The surface covered by this binder was largely helical, with a cluster of acidic side chains and a neighbouring stretch of loop. It belonged to phosphoribosyl-ATP pyrophosphatase from Pseudomonadota, an enzyme of histidine biosynthesis, and the binder was a 117-residue nanobody. All structures and changes in binding were computed, and none was checked by experiment.

Target: MSKNQLTLEELFALIQDKIARKEKNSYSYELAKEGVEKISRKIGEEALEVIIATFINDKKSSKKTRSDLIGEVCDLFYHSLVLLASQKIELSEIFLEFEKRNKKKK

Starting nanobody: QVQLQESGGGLVQPGGSLRLSCAASGFTLRDYSMRWYRQAPGEEREFVAFIKRRRRRTNYADSVKGRFTISRDNGKNTLYLQMNSLKPEDTAVYFCVAQDLLGNNSWGQGTQVTVSS

A model of the two together, with the target as the first chain:
């Protein structure tokens, strides 16, 4: 069935597949091959971009500033998923941690 | 249809300069983070330079920092790599790369840079 909307789980599976297959011309594979130090630097850089875009959008919101903020959040999510894939951590492990925390409520 | 075409490579003496161009068609270059990679014969592809989509934020490999400058001209929809103080170890085929949001790459065909006495 053709998909109308890409989910976070689907994006992660795509990233895992490209890395596992060593797909040539894939940024996901190339970044994973460059290693954890490079991936970690990208996460820090994208986190800073999110902060900057947030302040700009909060101060004077527009169609452009909203789009920029969304894009930076997407970039941060993407690189975090590459990190997880590079460390052989499944996305389900992340969701289990969230569920564990949610179950600790009264 | 997304296409990238590198140009500006050639033979240059050590200490010389070259400016590589990467013309983009089928998409707006500003909306994509862009990179230069290089590959010498028998070697793995090596990251050279990065420029963030819609921003002027850049990153460089340590081996080229201070000598190479990545930039883009949105009016010409073209990416550049200014290479100064060239060394024999800079000899390689240079590729420009556009990354979409899904981590797919669009690669150019490459342009040869040869630094030799």
């Amino acid at each position: 069935m053709s998909k109308n909307q890409l989910t976070l789980e689907e994006l992660f599976a795509l990233i895992q597949d490209k890395i596992a297959r060593k797909e040539k011309n894939s940024y996901s594979y190339e970044l994973a091959k460059e290693g954890v130090e490079k991936i970690s630097r990208k996460i820090g850089e994208e986190a800073l971009e999110v902060i900057i875009a947030t302040f700009i959008n909060d101060k004077k919101s527009s169609k452009k500033t909203r789009s920029d903020l969304i894009g930076e959040v997407c970039d941060l999510f993407y690189h975090s998923l590459v990190l997880l894939a590079s460390q052989k951590i499944e996305l389900s492990e992340i969701f289990l941690e969230f569920e564990k925390r949610n179950k600790k409520k009264k | 249809q997304v296409q990238l075409q590198e140009s500006g490579g050639g033979l240059v003496q050590p200490g010389g300069s070259l400016r590589l161009s990467c013309a983009a068609s089928g998409f707006t270059l500003r909306d994509y983070s862009m990179r230069w990679y290089r590959q010498a014969p028998g070697e793995e592809r090596e990251f050279v330079a990065f420029i963030k989509r819609r921003r002027r934020r850049t990153n460089y490999a340590d081996s080229v920092k201070g000598r190479f400058t990545i930039s883009r001209d949105n009016g010409k929809n073209t990416l550049y790599l200014q290479m100064n103080s060239l060394k024999p170890e800079d000899t390689a085929v240079y590729f420009c790369v556009a990354q979409d949001l899904l981590g797919n790459n669009s690669w150019g065909q490459g342009t040869q840079v040869t630094v030799s006495s």

Numbering runs sequentially along each chain, without an antibody scheme. At the start, basic residues of the binder's CDR2 faced the target's acids, while CDR3 lay against target Asn25 to Tyr27. Each design made replacements in the binder and was compared with the reference, the best design up to that point.

## Design 1: positions 35 and 103

Edited by Arg35→Gly + Gly103→Gln, the binder was predicted to bind far less strongly. Arg35 in CDR1 had rested on target Tyr27, and Gly103 in CDR3 had shared a backbone hydrogen bond with that tyrosine. The variant could not be placed reliably, so the cause remained open.

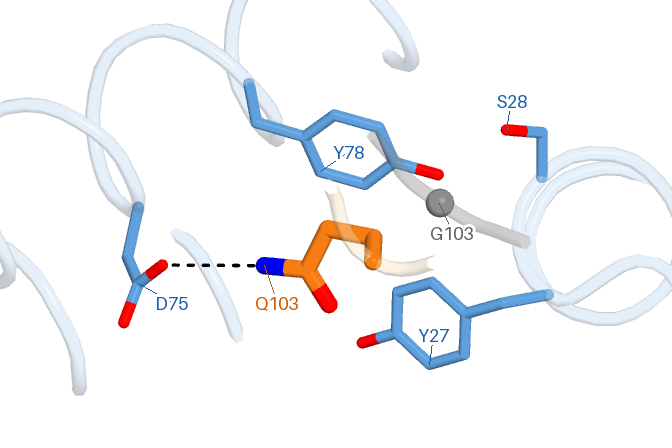
Gly103→Gln near target Tyr27, Asp75 and Tyr78, with the old side chain gray, the new one orange and target residues blue. These views use one predicted model apiece and draw its polar contacts as dashes; the text goes by what most predictions agree on, which may be fewer bonds.

## Design 2: positions 54 and 55

Introduced into the reference, Arg54→Tyr + Arg55→Thr produced a predicted loss in binding. These CDR2 arginines had formed salt bridges with target Asp68 and Glu49, respectively. No dependable pose emerged, but removing positive charge opposite acids was a plausible cause.

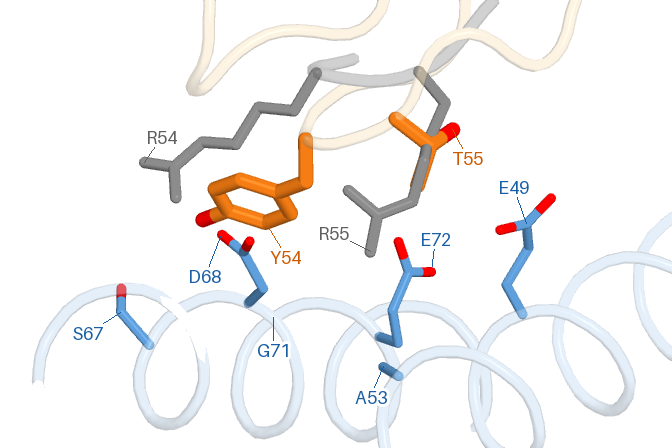
Arg54→Tyr + Arg55→Thr near target Glu49, Ser67 and Asp68.

## Design 3: positions 52 and 57

Lys52→Gln + Arg57→Asn led to a large loss in predicted affinity. In CDR2, Lys52 had paired with target Glu46, Glu72 and Asp75, and Arg57 with Glu45, Glu46 and Glu49. Neutral amides cannot form salt bridges, which probably mattered, although the variant's pose was uncertain.

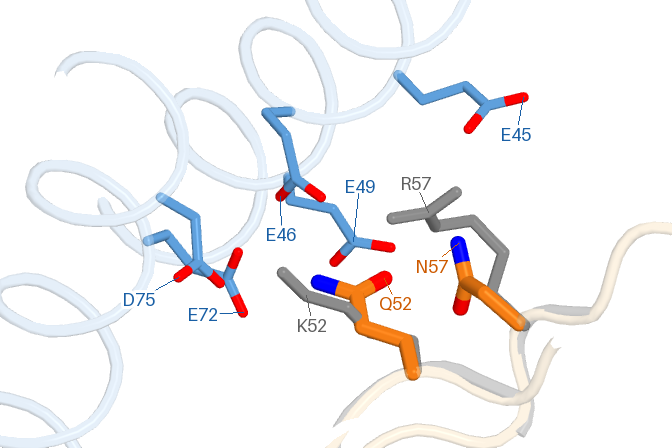
Lys52→Gln + Arg57→Asn, laid onto the earlier pose, near target Glu45, Glu46, Glu49, Glu72 and Asp75.

## Design 4: positions 102 and 103

The Leu102→Met + Gly103→His variant, modelled with the target, appeared to be a stronger binder. Met102, like the leucine, only grazed target Leu6 and Leu11. His103 gave up glycine's backbone bond but packed against target Tyr27, Asp75 and Tyr78 and hydrogen-bonded to Asp75. The ring may have filled unused space, though the pose also shifted and neither replacement was tested alone. This became the reference.

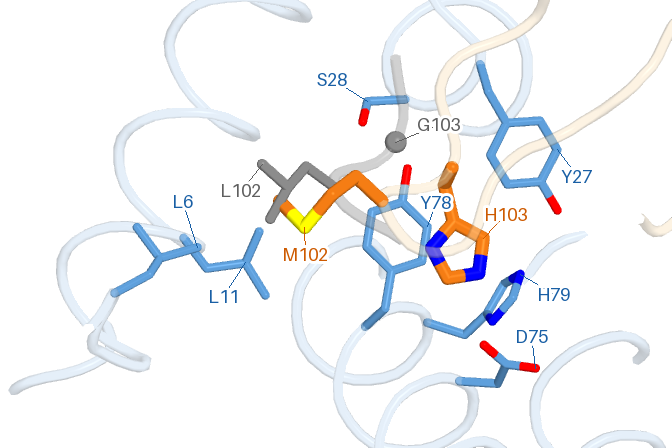
Leu102→Met + Gly103→His near target Leu6, Leu11, Tyr27, Asp75 and Tyr78.

## Design 5: position 50

With Phe50→Trp, the predicted grip on the target loosened. Phe50 in CDR2 had merely brushed target Lys42, and the larger ring added only glancing contact with Glu45 and Glu46. Binder Arg55 lost its packing on target Ile52, perhaps because the added bulk disturbed the loop.

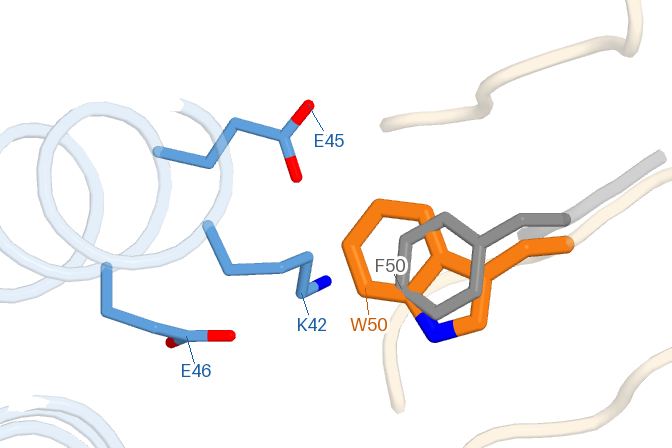
Phe50→Trp near target Lys42, Glu45 and Glu46.

## Design 6: position 103

Edited by His103→Val, the binder was expected to bind less strongly. Valine lost the histidine's packing and hydrogen bond and scarcely reached target Lys18. Binder Leu101 settled against target Tyr27 and Tyr78, but apparently could not make up for the ring.

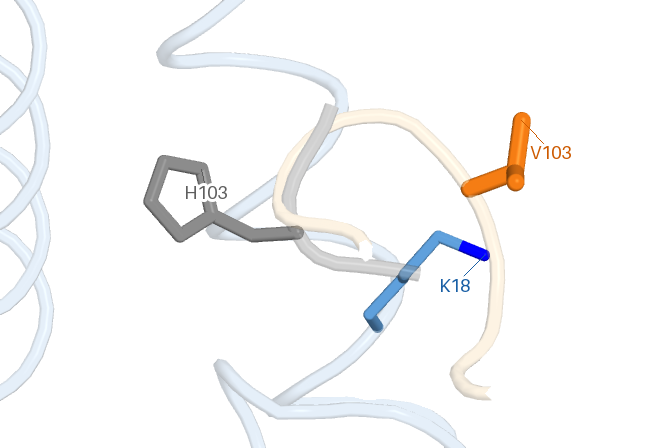
His103→Val near target Lys18, with the old binder laid onto the new pose.

## Design 7: position 50

Phe50→Val produced no net change in predicted binding and was not kept. The faint contact with target Lys42 vanished, suggesting that it had contributed little. Binder Lys52 lost its bridges to target Glu72 and Asp75, possibly offset by framework Tyr37 and Arg45 gaining contacts with target Glu30 and Asn25.

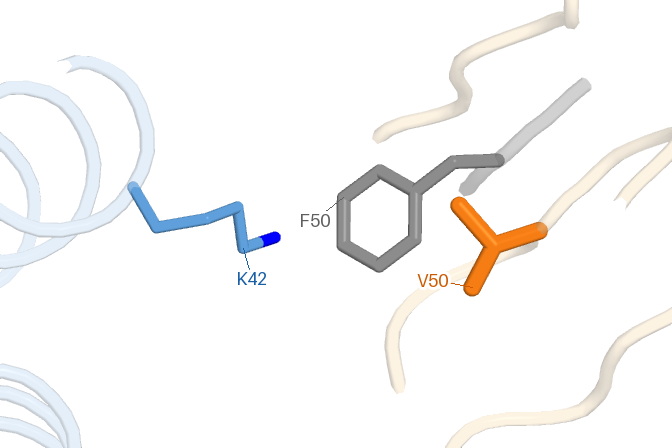
Phe50→Val near target Lys42.

## Design 8: position 52

Lys52→Asn led to a large drop in predicted affinity. The lysine had bridged target Glu46, Glu72 and Asp75, whereas asparagine offered only a hydrogen bond to Glu49. This single replacement suggested that the acidic cluster needed a long, positively charged side chain here.

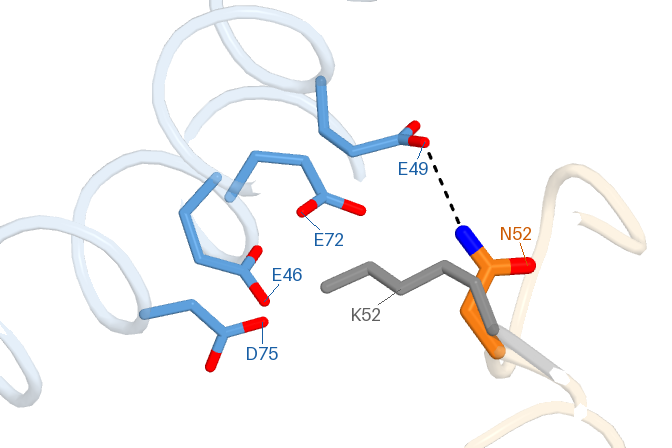
Lys52→Asn near target Glu46, Glu49, Glu72 and Asp75.

## Design 9: position 103

The modelled His103→Phe variant appeared to bind more strongly. Phenylalanine kept the packing on target Tyr27, Asp75 and Tyr78 and added His79, while giving up the hydrogen bond. In this pose, ring packing therefore seemed to matter more than polarity. The design became the reference.

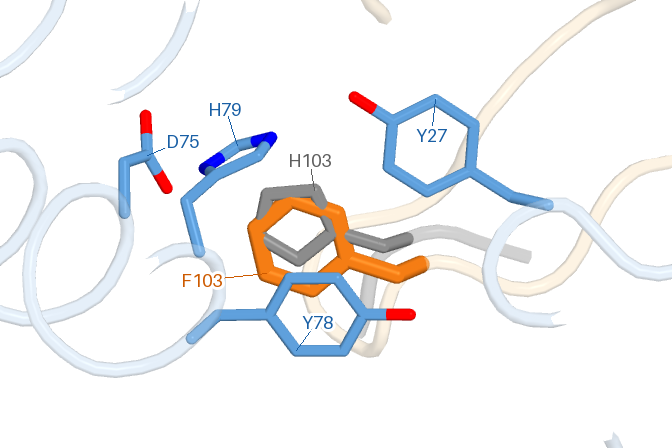
His103→Phe near target Tyr27, Asp75, Tyr78 and His79.

## Design 10: positions 35 and 53

With Arg35→Val + Arg53→Lys, the predicted grip neither tightened nor loosened, and the reference stayed. Valine lost the packing on target Tyr27 but also removed a positive charge near target Lys42. Lys53 did not keep arginine's bridge to target Asp75, yet binder Arg54 picked that acid up, so gains and losses may have cancelled.

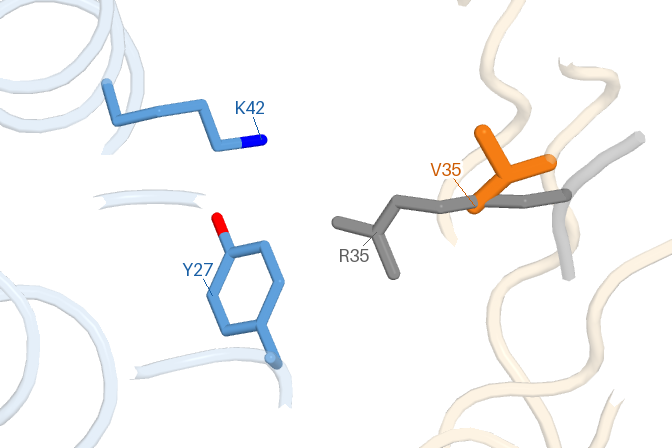
Arg35→Val near target Tyr27 and Lys42.

## Design 11: positions 56 and 101

Edited by Arg56→Gly + Leu101→Asp, the binder was predicted to bind more strongly. Neither position, in CDR2 and CDR3 respectively, touched the target steadily before or after. Binder Arg53 took over the bridge to target Glu72 from Arg54 and bonded to the Gly71 backbone, but the contacts did not clearly explain the gain. Both replacements were carried forward.

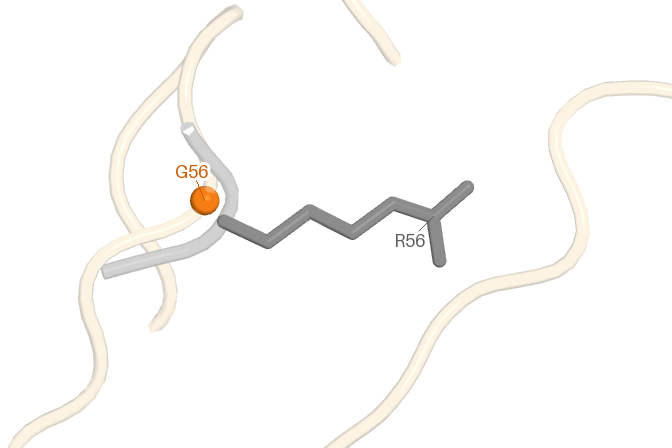
Arg56→Gly, with no target residue close enough to be drawn.

## Design 12: positions 52 and 53

Introduced into the reference, Lys52→Gly + Arg53→Asp produced a predicted loss in binding. Both old residues had bridged target Glu72 and Asp75, and Lys52 also Glu46, while neither new one held a steady contact. Trading two positive charges for a negative one probably suited this acidic patch poorly.

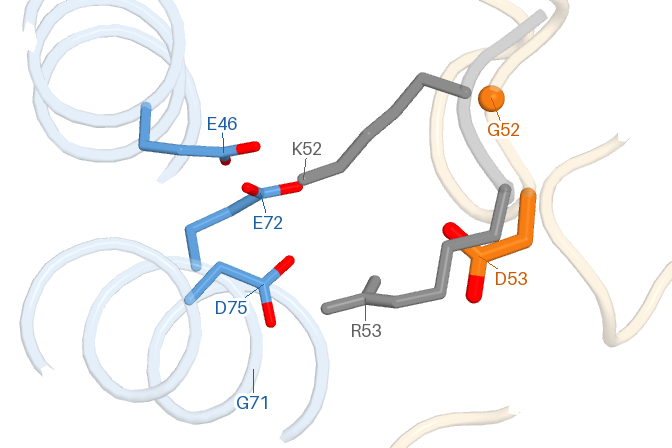
Lys52→Gly + Arg53→Asp near target Glu46, Gly71, Glu72 and Asp75.

## Design 13: position 103

Phe103→Gly lowered the predicted affinity. Glycine restored the original backbone hydrogen bond to target Tyr27 but lost the ring's packing on Tyr27, Asp75, Tyr78 and His79. That packing was apparently worth more, although binder Arg53 also let go of target Gly71 and Glu72.

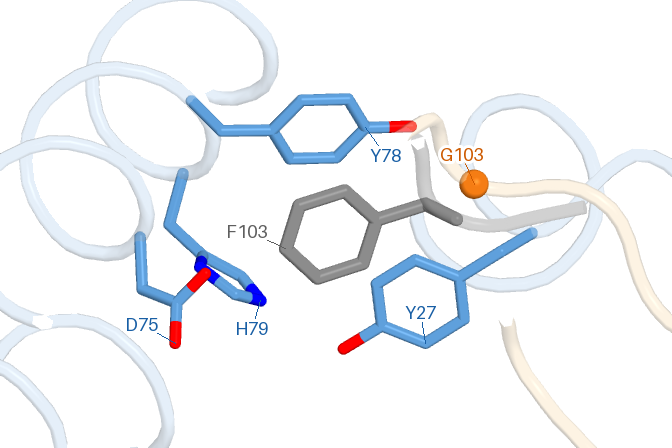
Phe103→Gly near target Tyr27, Asp75, Tyr78 and His79.

## Design 14: positions 103 and 104

The modelled Phe103→His + Asn104→Pro variant appeared to be a stronger binder. The pose shifted, and His103 left the tyrosines and only grazed target Lys18. Pro104 packed on target Asn25, where asparagine had merely brushed Lys18. Binder Arg30 gained a bridge to target Asp68, and Arg54 settled against Asp68 and Gly71.

Histidine had earlier fared worse than phenylalanine, so proline may have reshaped CDR3 by restricting its backbone, though it was never tested alone. This became the reference.

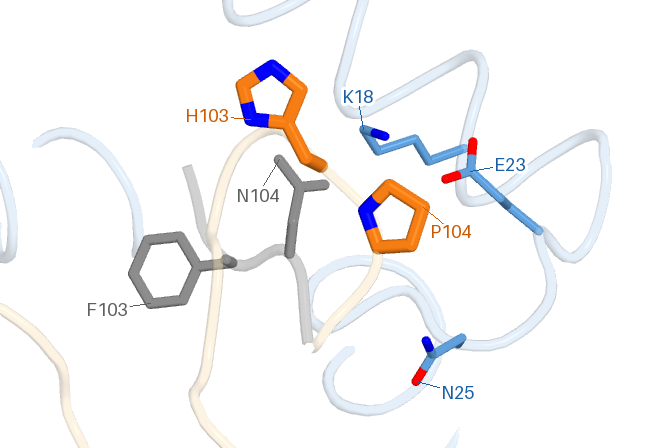
Phe103→His + Asn104→Pro near target Lys18, Glu23 and Asn25, with the old binder laid onto the new pose.

## Design 15: position 54

With Arg54→Gln, the predicted grip loosened sharply. Arginine had packed on target Asp68 and Gly71, bonded to the Gly71 backbone and bridged Glu72 and Asp75. Glutamine kept the Asp68 packing and hydrogen-bonded to target Lys64, but made no salt bridge, and binder Arg30 lost its bridge to Asp68. Both charge and reach seemed to count.

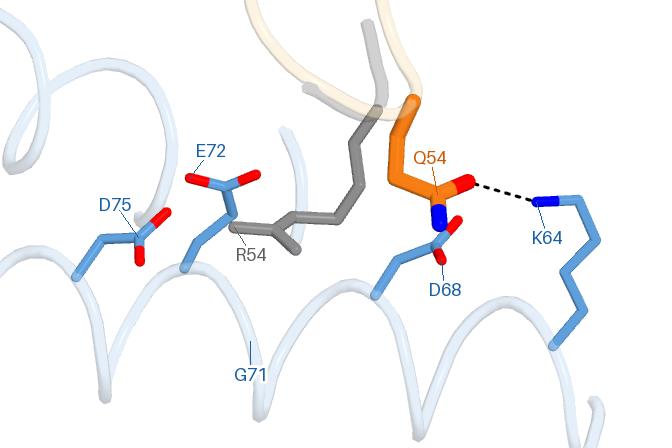
Arg54→Gln near target Lys64, Asp68, Gly71, Glu72 and Asp75.

## Design 16: positions 54 and 55

Edited by Arg54→Leu + Arg55→Lys, the binder was expected to bind far less strongly. Leucine lost arginine's salt bridges and hardly met target Asp68. Lys55, although still positive, kept neither the bridge to target Glu49 nor the packing on Ile52. Its share of the loss was unclear, since replacing Arg54 alone had already been costly.

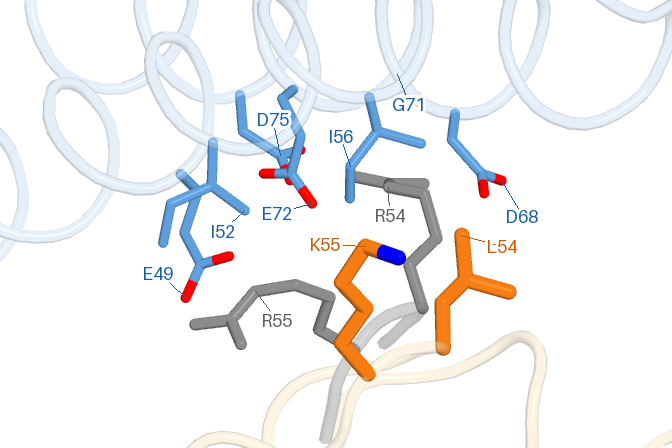
Arg54→Leu + Arg55→Lys near target Glu49, Ile52, Asp68, Glu72 and Asp75.

## Design 17: positions 50 and 54

Phe50→Leu + Arg54→His produced a loss in predicted binding. Leu50, like phenylalanine, only skimmed target Lys42. His54 preserved the packing on target Asp68 and Gly71 but lost the backbone hydrogen bond and the salt bridges. Shorter and mostly neutral, it was the likelier cause.

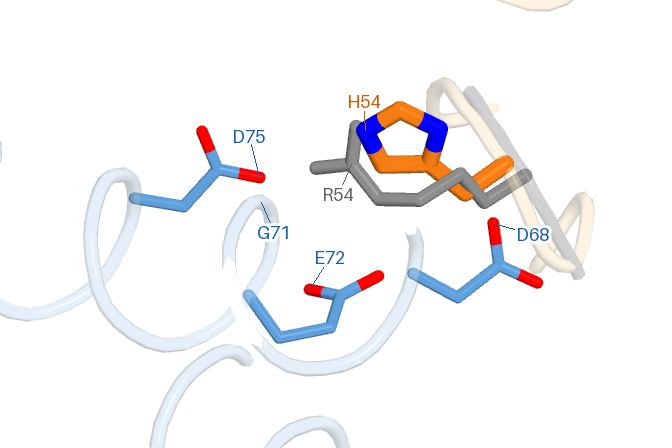
Arg54→His near target Asp68, Gly71, Glu72 and Asp75.

## What the target wanted

Design 14 was the best overall, with a confidently modelled interface and far stronger predicted binding than the start. It carried Arg56→Gly + Leu101→Asp + Leu102→Met + Gly103→His + Asn104→Pro.

Final nanobody: QVQLQESGGGLVQPGGSLRLSCAASGFTLRDYSMRWYRQAPGEEREFVAFIKRRRGRTNYADSVKGRFTISRDNGKNTLYLQMNSLKPEDTAVYFCVAQDDMHPNSWGQGTQVTVSS

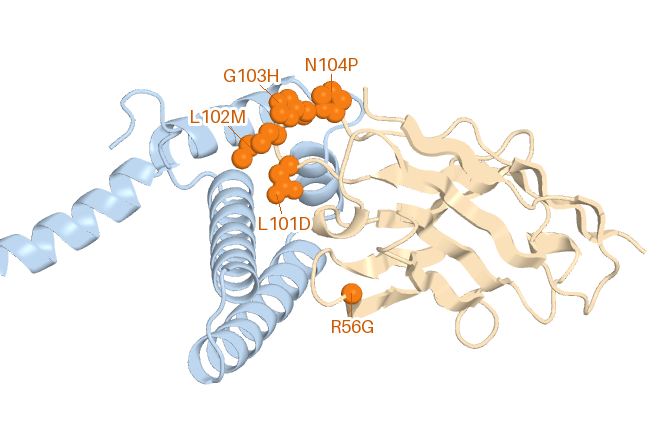
The final complex, with the target pale blue, the binder pale orange and the side chains that differ from the start as orange spheres.

Above all, the predictions favored long, positive side chains in CDR2. Lys52 served target Glu46, Glu72 and Asp75, and Arg54 served Gly71, Glu72 and Asp75, each supported by a single replacement. Arg55 and Arg57 covered target Glu45, Glu49 and Ile52 but were only replaced in pairs with other residues. Arg53 bridged target Asp75, yet seemed to tolerate lysine.

In CDR3, the predictions favored packing. An aromatic ring at 103 suited the target's tyrosines in the earlier pose. In the final pose, Met102 lay on target Leu11 and Leu14, Pro104 on Asn25, and Gln99 and Asp101 on Tyr27 and Tyr78, respectively.

The changes to avoid, by these predictions, were neutral residues at 52 or 54, tryptophan at 50, and glycine or valine at 103 while a ring there was packed against the tyrosines.